Interviewer: How can a helix cover greasy side chains on a target's strands while also satisfying the polar backbone of the loops beside them? That is the problem at this site on a BTB domain-containing protein from Lentinula edodes.

Target: MSIAISRLAETKQIPYYRIAVLQSFDNVMFVVDKEDLEVATSGFPPATTPSNVGEVSPLPERSNVLNILFQYVGTQSHQPVLNQIEFALILKVAEAAEKYKVHKAIVAVQFQLR

Starting binder: SIKNDLINITYALAIISVHQVKQAIKKARKEGKEGDEEIIEGLEELIDAIMEAAEETVELIEKAN

The two are predicted to dock like this:
Amino acid sequence: MSIAISRLAETKQIPYYRIAVLQSFDNVMFVVDKEDLEVATSGFPPATTPSNVGEVSPLPERSNVLNILFQYVGTQSHQPVLNQIEFALILKVAEAAEKYKVHKAIVAVQFQLR
Amino acid sequence: SIKNDLINITYALAIISVHQVKQAIKKARKEGKEGDEEIIEGLEELIDAIMEAAEETVELIEKAN
Repeated sequence: MSIAISRLAETKQIPYYRIAVLQSFDNVMFVVDKEDLEVATSGFPPATTPSNVGEVSPLPERSNVLNILFQYVGTQSHQPVLNQIEFALILKVAEAAEKYKVHKAIVAVQFQLR
Repeated sequence: SIKNDLINITYALAIISVHQVKQAIKKARKEGKEGDEEIIEGLEELIDAIMEAAEETVELIEKAN
């Protein structure tokens, strides 16, 4: 079993009790601030639940989808470039964005697919 | 920053490690074998040790120039 840690474009220190670890279907670990998830989405657990150490949330999406999706979470100095991404991948990102209610990703994908 | 990235990664690795230990505890409790209680207690102590080591590592990172 191969586990990789993917560092999202975060420049802030996150207290350990706010760190969410999300695992893609292909076993890539995504490290995200729980508060950023709560602000940017409505389909993930809120930042105040659960506070148990060692919680890793498995997701059915592959890492290529989540790499794009999570760029719409948190404060970023750059925006993802959707027009250089394969159409089939954009559709999978659109499906995940709707499923997890990732507000900024929904808007970006709707614009790209108009 | 590099310092913030190292701190976040340190905590993330600790969380992943604790997750693996908790999975081992869950498996041992599901099997219910005699003697597993001592193993489970040791694994629970390991969780505490992992988090303590992570905090110590973060303190060292914060003090680094």

Designer: The binder's first helix lays A12, I15 and I16 against the target's strands. On one side, its N4 and N8 hydrogen-bond to the loop spanning target T11 to I14; on the other, its H19 and K22 bond to the loop at target V53 and G54. Every structure and every shift in binding here is computed, not measured. Each candidate is compared with the template, the best design so far.

Interviewer: What does N4→K do, near the start of the first helix?

Designer: Predicted binding is unchanged. Lysine gives up asparagine's hydrogen bond to the backbone of target T11 but still lies against K12 and Q13, so that bond seems dispensable. The template keeps N4.

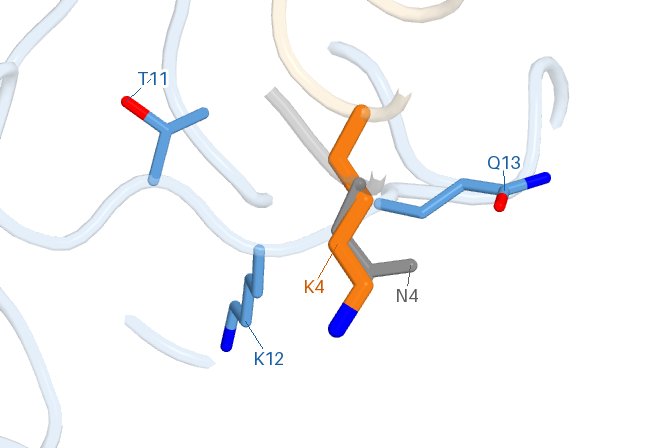
N4→K beside target T11, K12 and Q13, with the old side chain gray, the new one orange and target residues blue. The close-ups each come from a single predicted structure, whose polar contacts are dashed; the text counts only contacts that most of the models share.

Interviewer: And V18→Q, farther along that helix?

Designer: It is predicted to strengthen binding greatly. Valine only rests against target V53 and G54. Glutamine keeps those contacts and hydrogen-bonds to the G54 backbone, which probably outweighs the contacts lost between binder H19 and target G54, and binder M51 and target V53. This becomes the template.

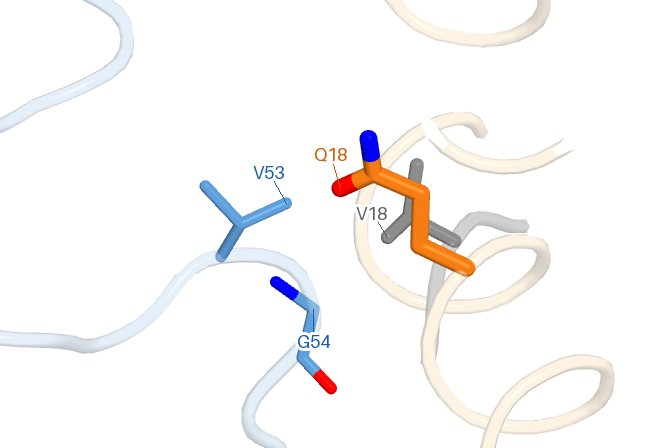
V18→Q with target V53 and G54.

Interviewer: How does D5→Q fare?

Designer: It makes no real difference to predicted binding. Aspartate sits against target T11, whereas glutamine only grazes L8 and E10. That contact apparently contributes little, and D5 stays.

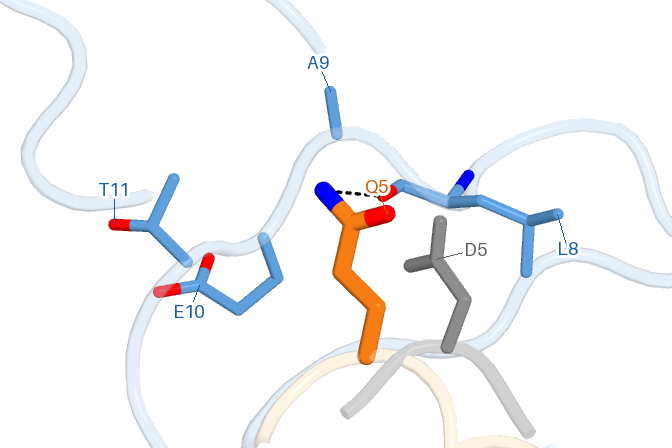
D5→Q near target L8, A9, E10 and T11.

Interviewer: What about S1→N/N8→Y?

Designer: Predicted binding is weaker, so both are dropped. Position 1 hardly reaches the target either way. N8 hydrogen-bonds to the backbone of target K12 and I14; tyrosine trades those bonds for one to the V31 backbone and contacts with I5, I19 and V31. Losing the loop bonds is the likelier cause, though the two changes aren't separated.

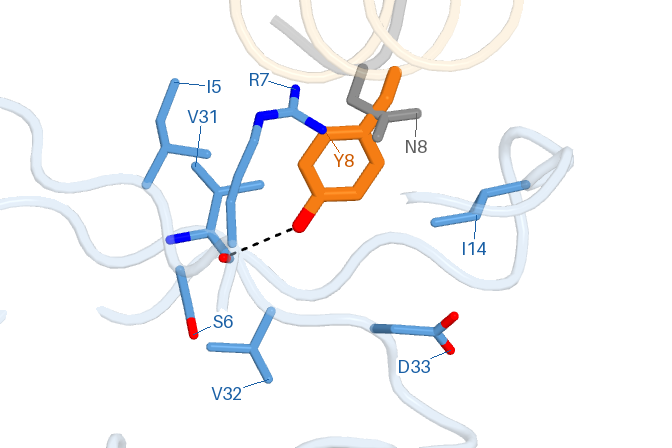
N8→Y among target residues including I5, I14 and V31.

Interviewer: What happens with L13→M?

Designer: Predicted binding holds steady. Leucine touches target I3, and methionine touches I5 instead. One greasy contact seems as useful as the other, and L13 remains.

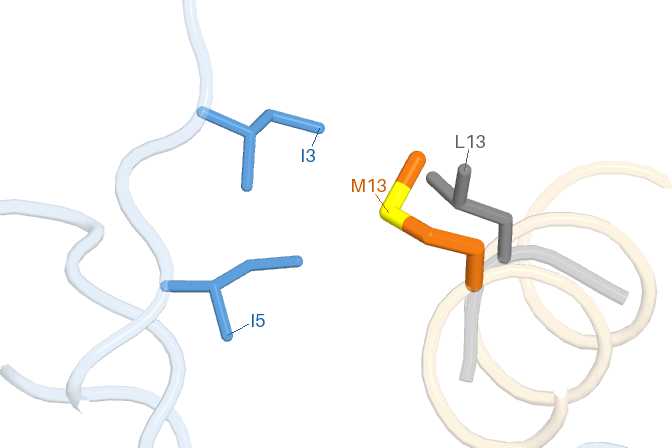
L13→M with target I3 and I5.

Interviewer: And N4→D/A12→F?

Designer: The pair is predicted to impair binding severely and is discarded. The binder no longer has a reliable placement, so new contacts can't be read. In the template, A12 sits against target V31, where a phenyl ring may not fit. But aspartate also adds a negative charge where N4 meets the target loop, so neither change can be blamed alone.

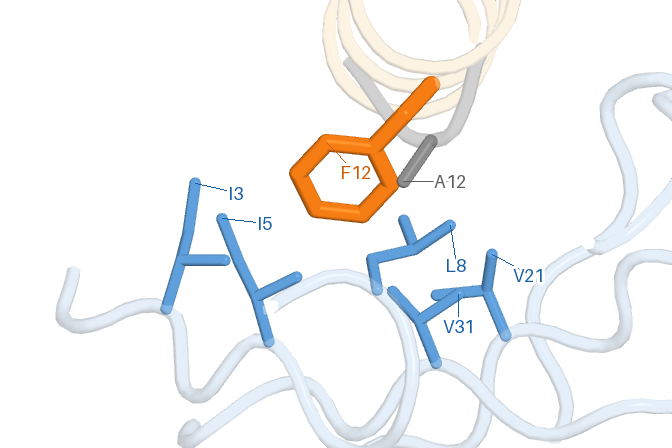
A12→F near target I3, I5, L8, V21 and V31.

Interviewer: What does A28→L give, late in the first helix?

Designer: Much weaker predicted binding, so alanine stays. Neither residue has a lasting contact with the target, yet binder Q18 loses its hold on target V53 and G54. The larger side chain may disturb the binder's own packing, but local contacts don't explain it.

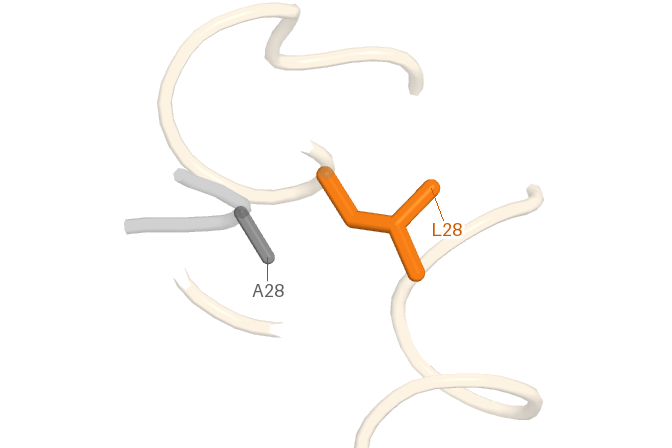
A28→L, with no target residue close enough to draw.

Interviewer: How about I16→V?

Designer: It is predicted to diminish binding. Isoleucine nestles among target M1, I3, V21 and M29, while valine, one carbon smaller, only brushes V21 and V56. It probably leaves this hydrophobic patch underfilled, so I16 is kept.

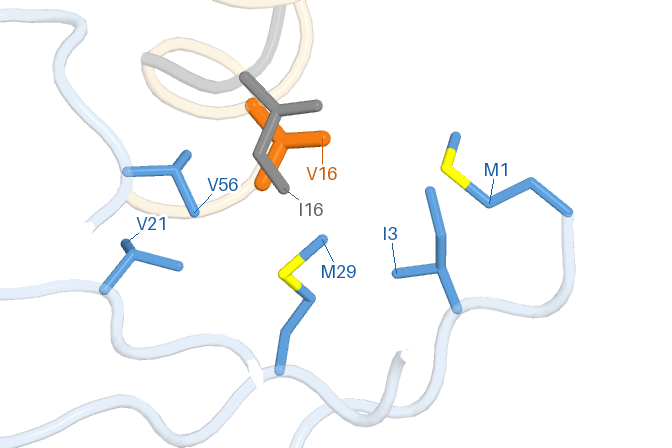
I16→V with target M1, I3, V21, M29 and V56.

Interviewer: What of M51→E, on the second helix?

Designer: Predicted binding is improved. Methionine scarcely reaches target Y16, but glutamate lies against it. Binder Q18 now hydrogen-bonds to that tyrosine too, while binder I15 touches it and binder Y11 meets target P15. The gain plausibly comes from this closer fit around the tyrosine, and E51 joins the template.

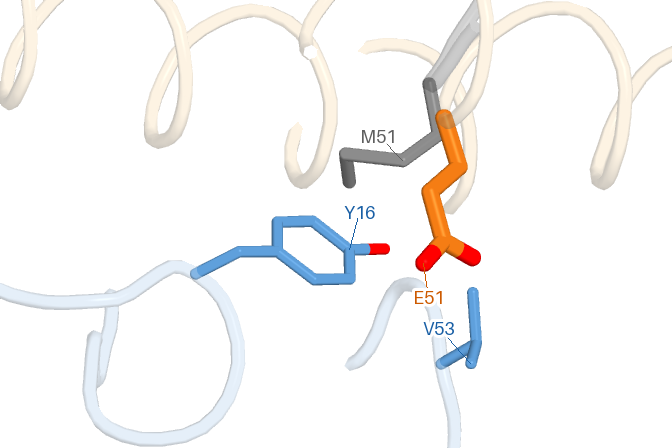
M51→E with target Y16 and V53.

Interviewer: And D5→M?

Designer: Predicted binding is about the same. In this template, aspartate has a salt bridge with target R7 and a hydrogen bond to T11. Methionine has neither and leans on E10, while new hydrogen bonds link binder N8 to the target A9 backbone and binder E51 to target Y17. These may compensate, or the aspartate's bonds may be worth little. D5 stays.

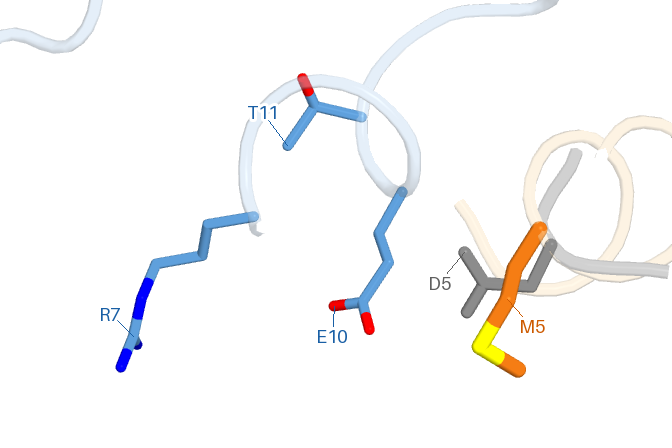
D5→M with target R7, E10 and T11.

Interviewer: What does N8→H do?

Designer: It is predicted to weaken binding sharply, and is not kept. Histidine still touches target I14 but loses the bonds to the K12 and I14 backbone. The binder shifts, and its N4 comes away from the loop. Asparagine's compact amide can both donate and accept hydrogen bonds, with a geometry that the rings of histidine and tyrosine apparently can't reproduce.

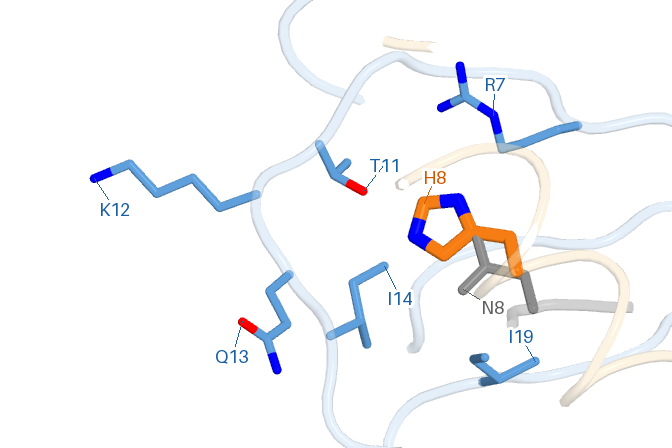
N8→H among target residues including K12, Q13 and I14.

Interviewer: How does K22→N compare?

Designer: It leaves predicted binding essentially as it was. Lysine bonds to the backbone of target V53 and forms a salt bridge with E55. Asparagine forfeits the bridge but bonds to the backbone at both V53 and G54, so positive charge looks optional. The template retains K22.

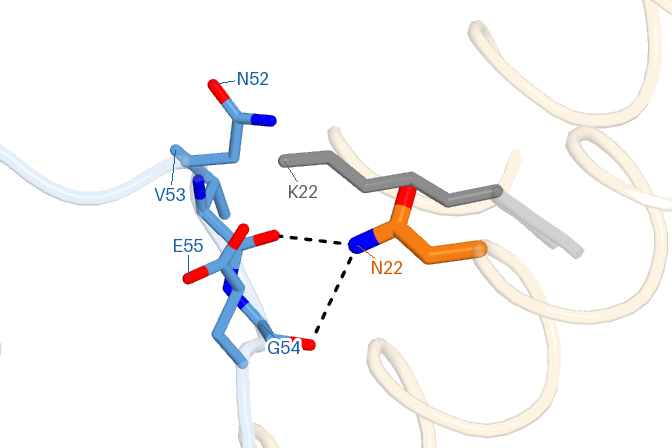
K22→N with target N52, V53, G54 and E55.

Interviewer: And D48→E, on the second helix?

Designer: Predicted binding is unaffected. Neither acid makes steady contact with the target, and the charge is the same. D48 remains.

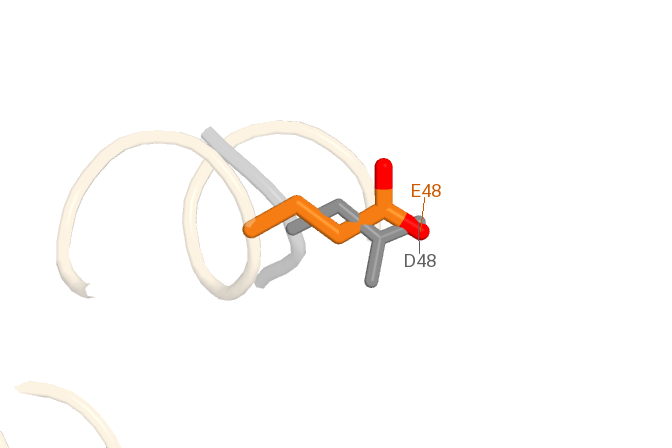
D48→E, with no target residue near enough to show.

Interviewer: What comes of Y11→K?

Designer: No appreciable shift in predicted binding. Tyrosine lies against target P15, Y16 and I19. Lysine loses P15, but its long chain still covers Y16 and I19, and it hydrogen-bonds to the I14 backbone. The exchange looks even, and Y11 stays.

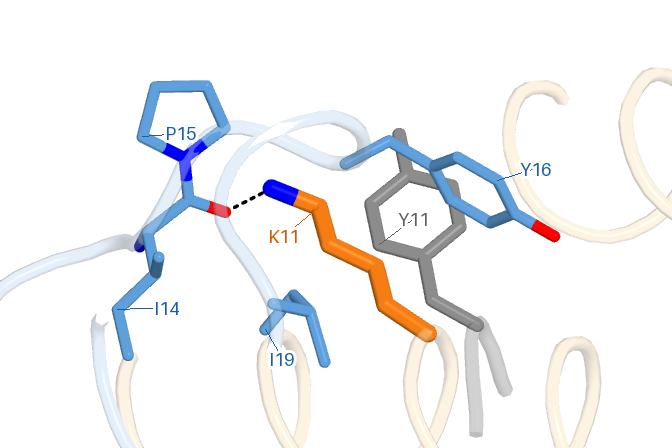
Y11→K with target I14, P15, Y16 and I19.

Interviewer: What about I16→L?

Designer: Predicted binding is reduced, so isoleucine stays. Leucine keeps target V21 and M29 but misses M1 and I3, and binder L13 also loses target I3. Leucine has the same volume with a different branch point, so alongside valine it suggests that both size and shape matter here.

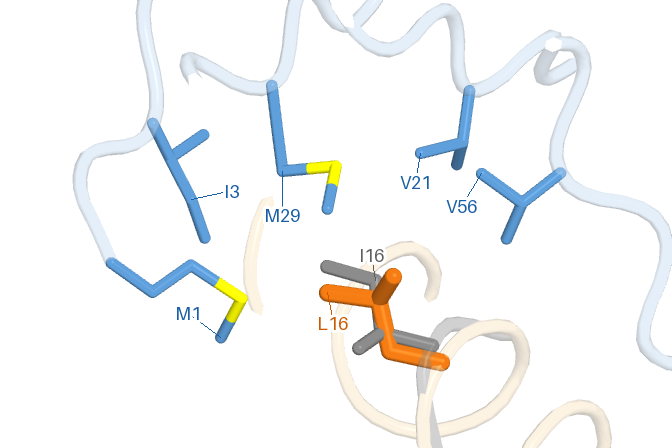
I16→L with target M1, I3, V21, M29 and V56.

Interviewer: And Y11→Q?

Designer: Predicted binding is level with the template, which keeps Y11. Like lysine, glutamine loses target P15, holds Y16 and I19, and bonds to the I14 backbone. An aromatic ring seems unnecessary when another side chain can cover that surface.

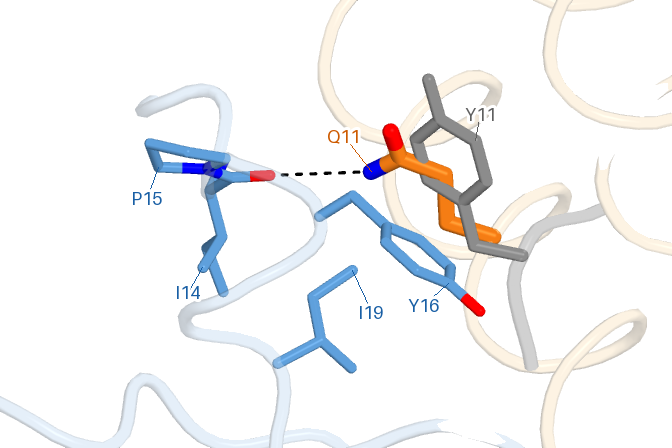
Y11→Q with target I14, P15, Y16 and I19.

Interviewer: How does I15→V/E62→R fare?

Designer: Together they are predicted to boost binding, and both enter the template. Valine keeps isoleucine's contacts with target I19, V21 and G54 but leaves Y16. Arginine, on the second helix, hydrogen-bonds to target Q13 just as glutamate does. Binder L13 gains target I5 and binder H19 gains target E55, while binder D5 and I9 lose contacts. The smaller valine may let the helix settle, or the charge reversal may help; the contacts don't decide between them.

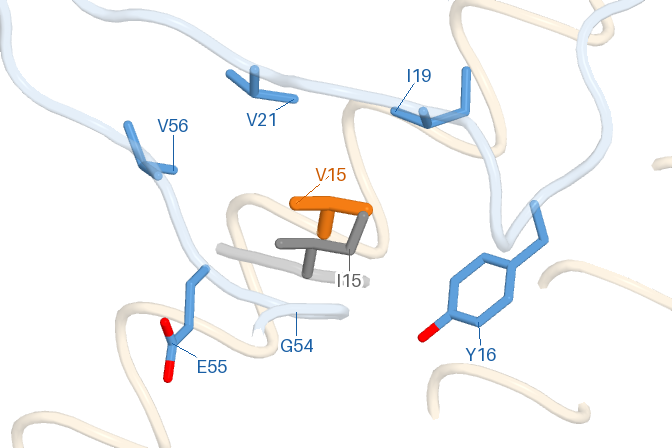
I15→V with target Y16, I19, V21, G54, E55 and V56.

Interviewer: And I7→M/D48→E?

Designer: Predicted binding is effectively unchanged, so neither is adopted. Methionine rests on target Q13 as isoleucine does, and position 48 still has no steady target contact. Binder R62 loses its bond to target Q13 while binder D5 regains one to target T11, perhaps an even trade.

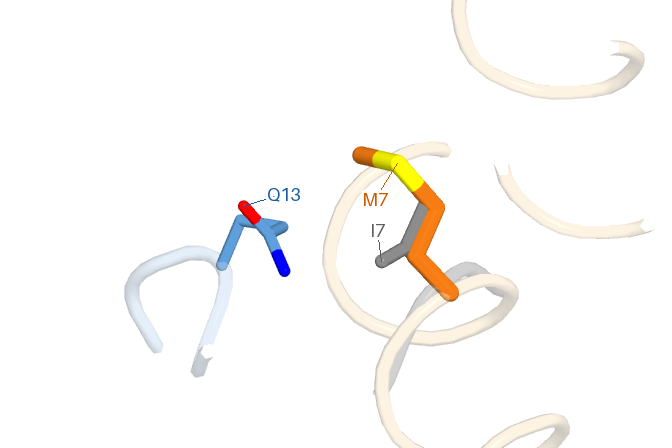
I7→M with target Q13.

Interviewer: What does N8→Y/K22→P give?

Designer: Predicted binding is far weaker, with no trustworthy placement of the binder, and both are dropped. The pair removes the side chains that bond to target K12 and I14 in one loop and V53 in the other. Proline also lacks the backbone hydrogen that a helix relies on. Either change could contribute.

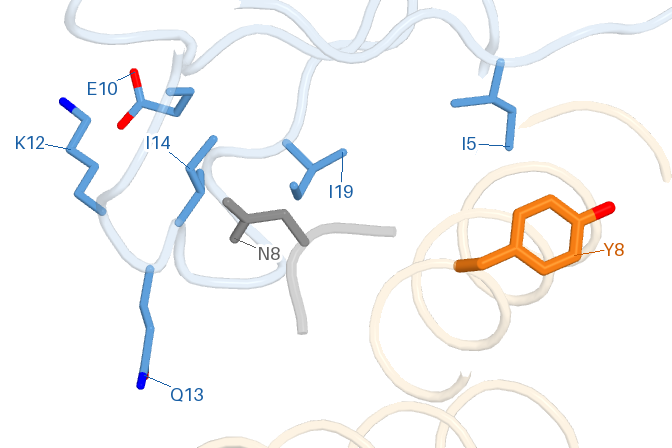
N8→Y, laid onto the template's pose, near target residues including K12, Q13 and I14.

Interviewer: Which design comes out best overall?

Designer: The one carrying V18→Q/M51→E/I15→V/E62→R. Its predicted binding is far stronger than the starting binder's, and its interface is modelled with confidence.

Final binder: SIKNDLINITYALAVISQHQVKQAIKKARKEGKEGDEEIIEGLEELIDAIEEAAEETVELIRKAN

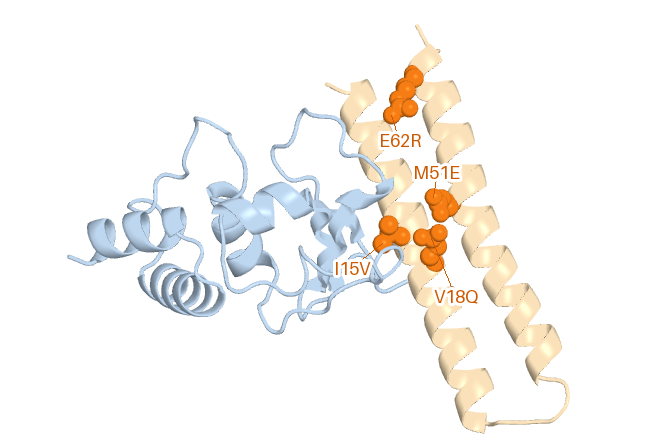
The final complex, target pale blue and binder pale orange, with side chains that differ from the start as orange spheres.

Interviewer: So what does this target want from a binder?

Designer: The predictions favor a closely fitted hydrophobic center with polar anchors on either side. In the center, binder position 16 prefers isoleucine to valine or leucine against target I3, I5, V21 and M29, with A12, L13 and V15 covering the neighboring strand surface. On one side, binder position 8 calls for asparagine to bond with the backbone of target K12 and I14.

On the other side, glutamine at binder position 18 brings the largest predicted gain. It first bonds to the target G54 backbone, and in the final design it touches G54 and bonds to target Y16. Glutamate at binder position 51 is favored against that same tyrosine, while binder H19 and K22 hold the loop from target V53 to V56. V15 and R62 are supported only as a pair.

Binder positions 4, 5, 7, 11, 13 and 48 each tolerate some substitution without predicted gain, and 22 accepts asparagine. The predictions argue against rings at 8 and against leucine at 28, even though it lies away from the target. Phenylalanine at 12 and proline at 22 also look risky, although each appears only alongside another change.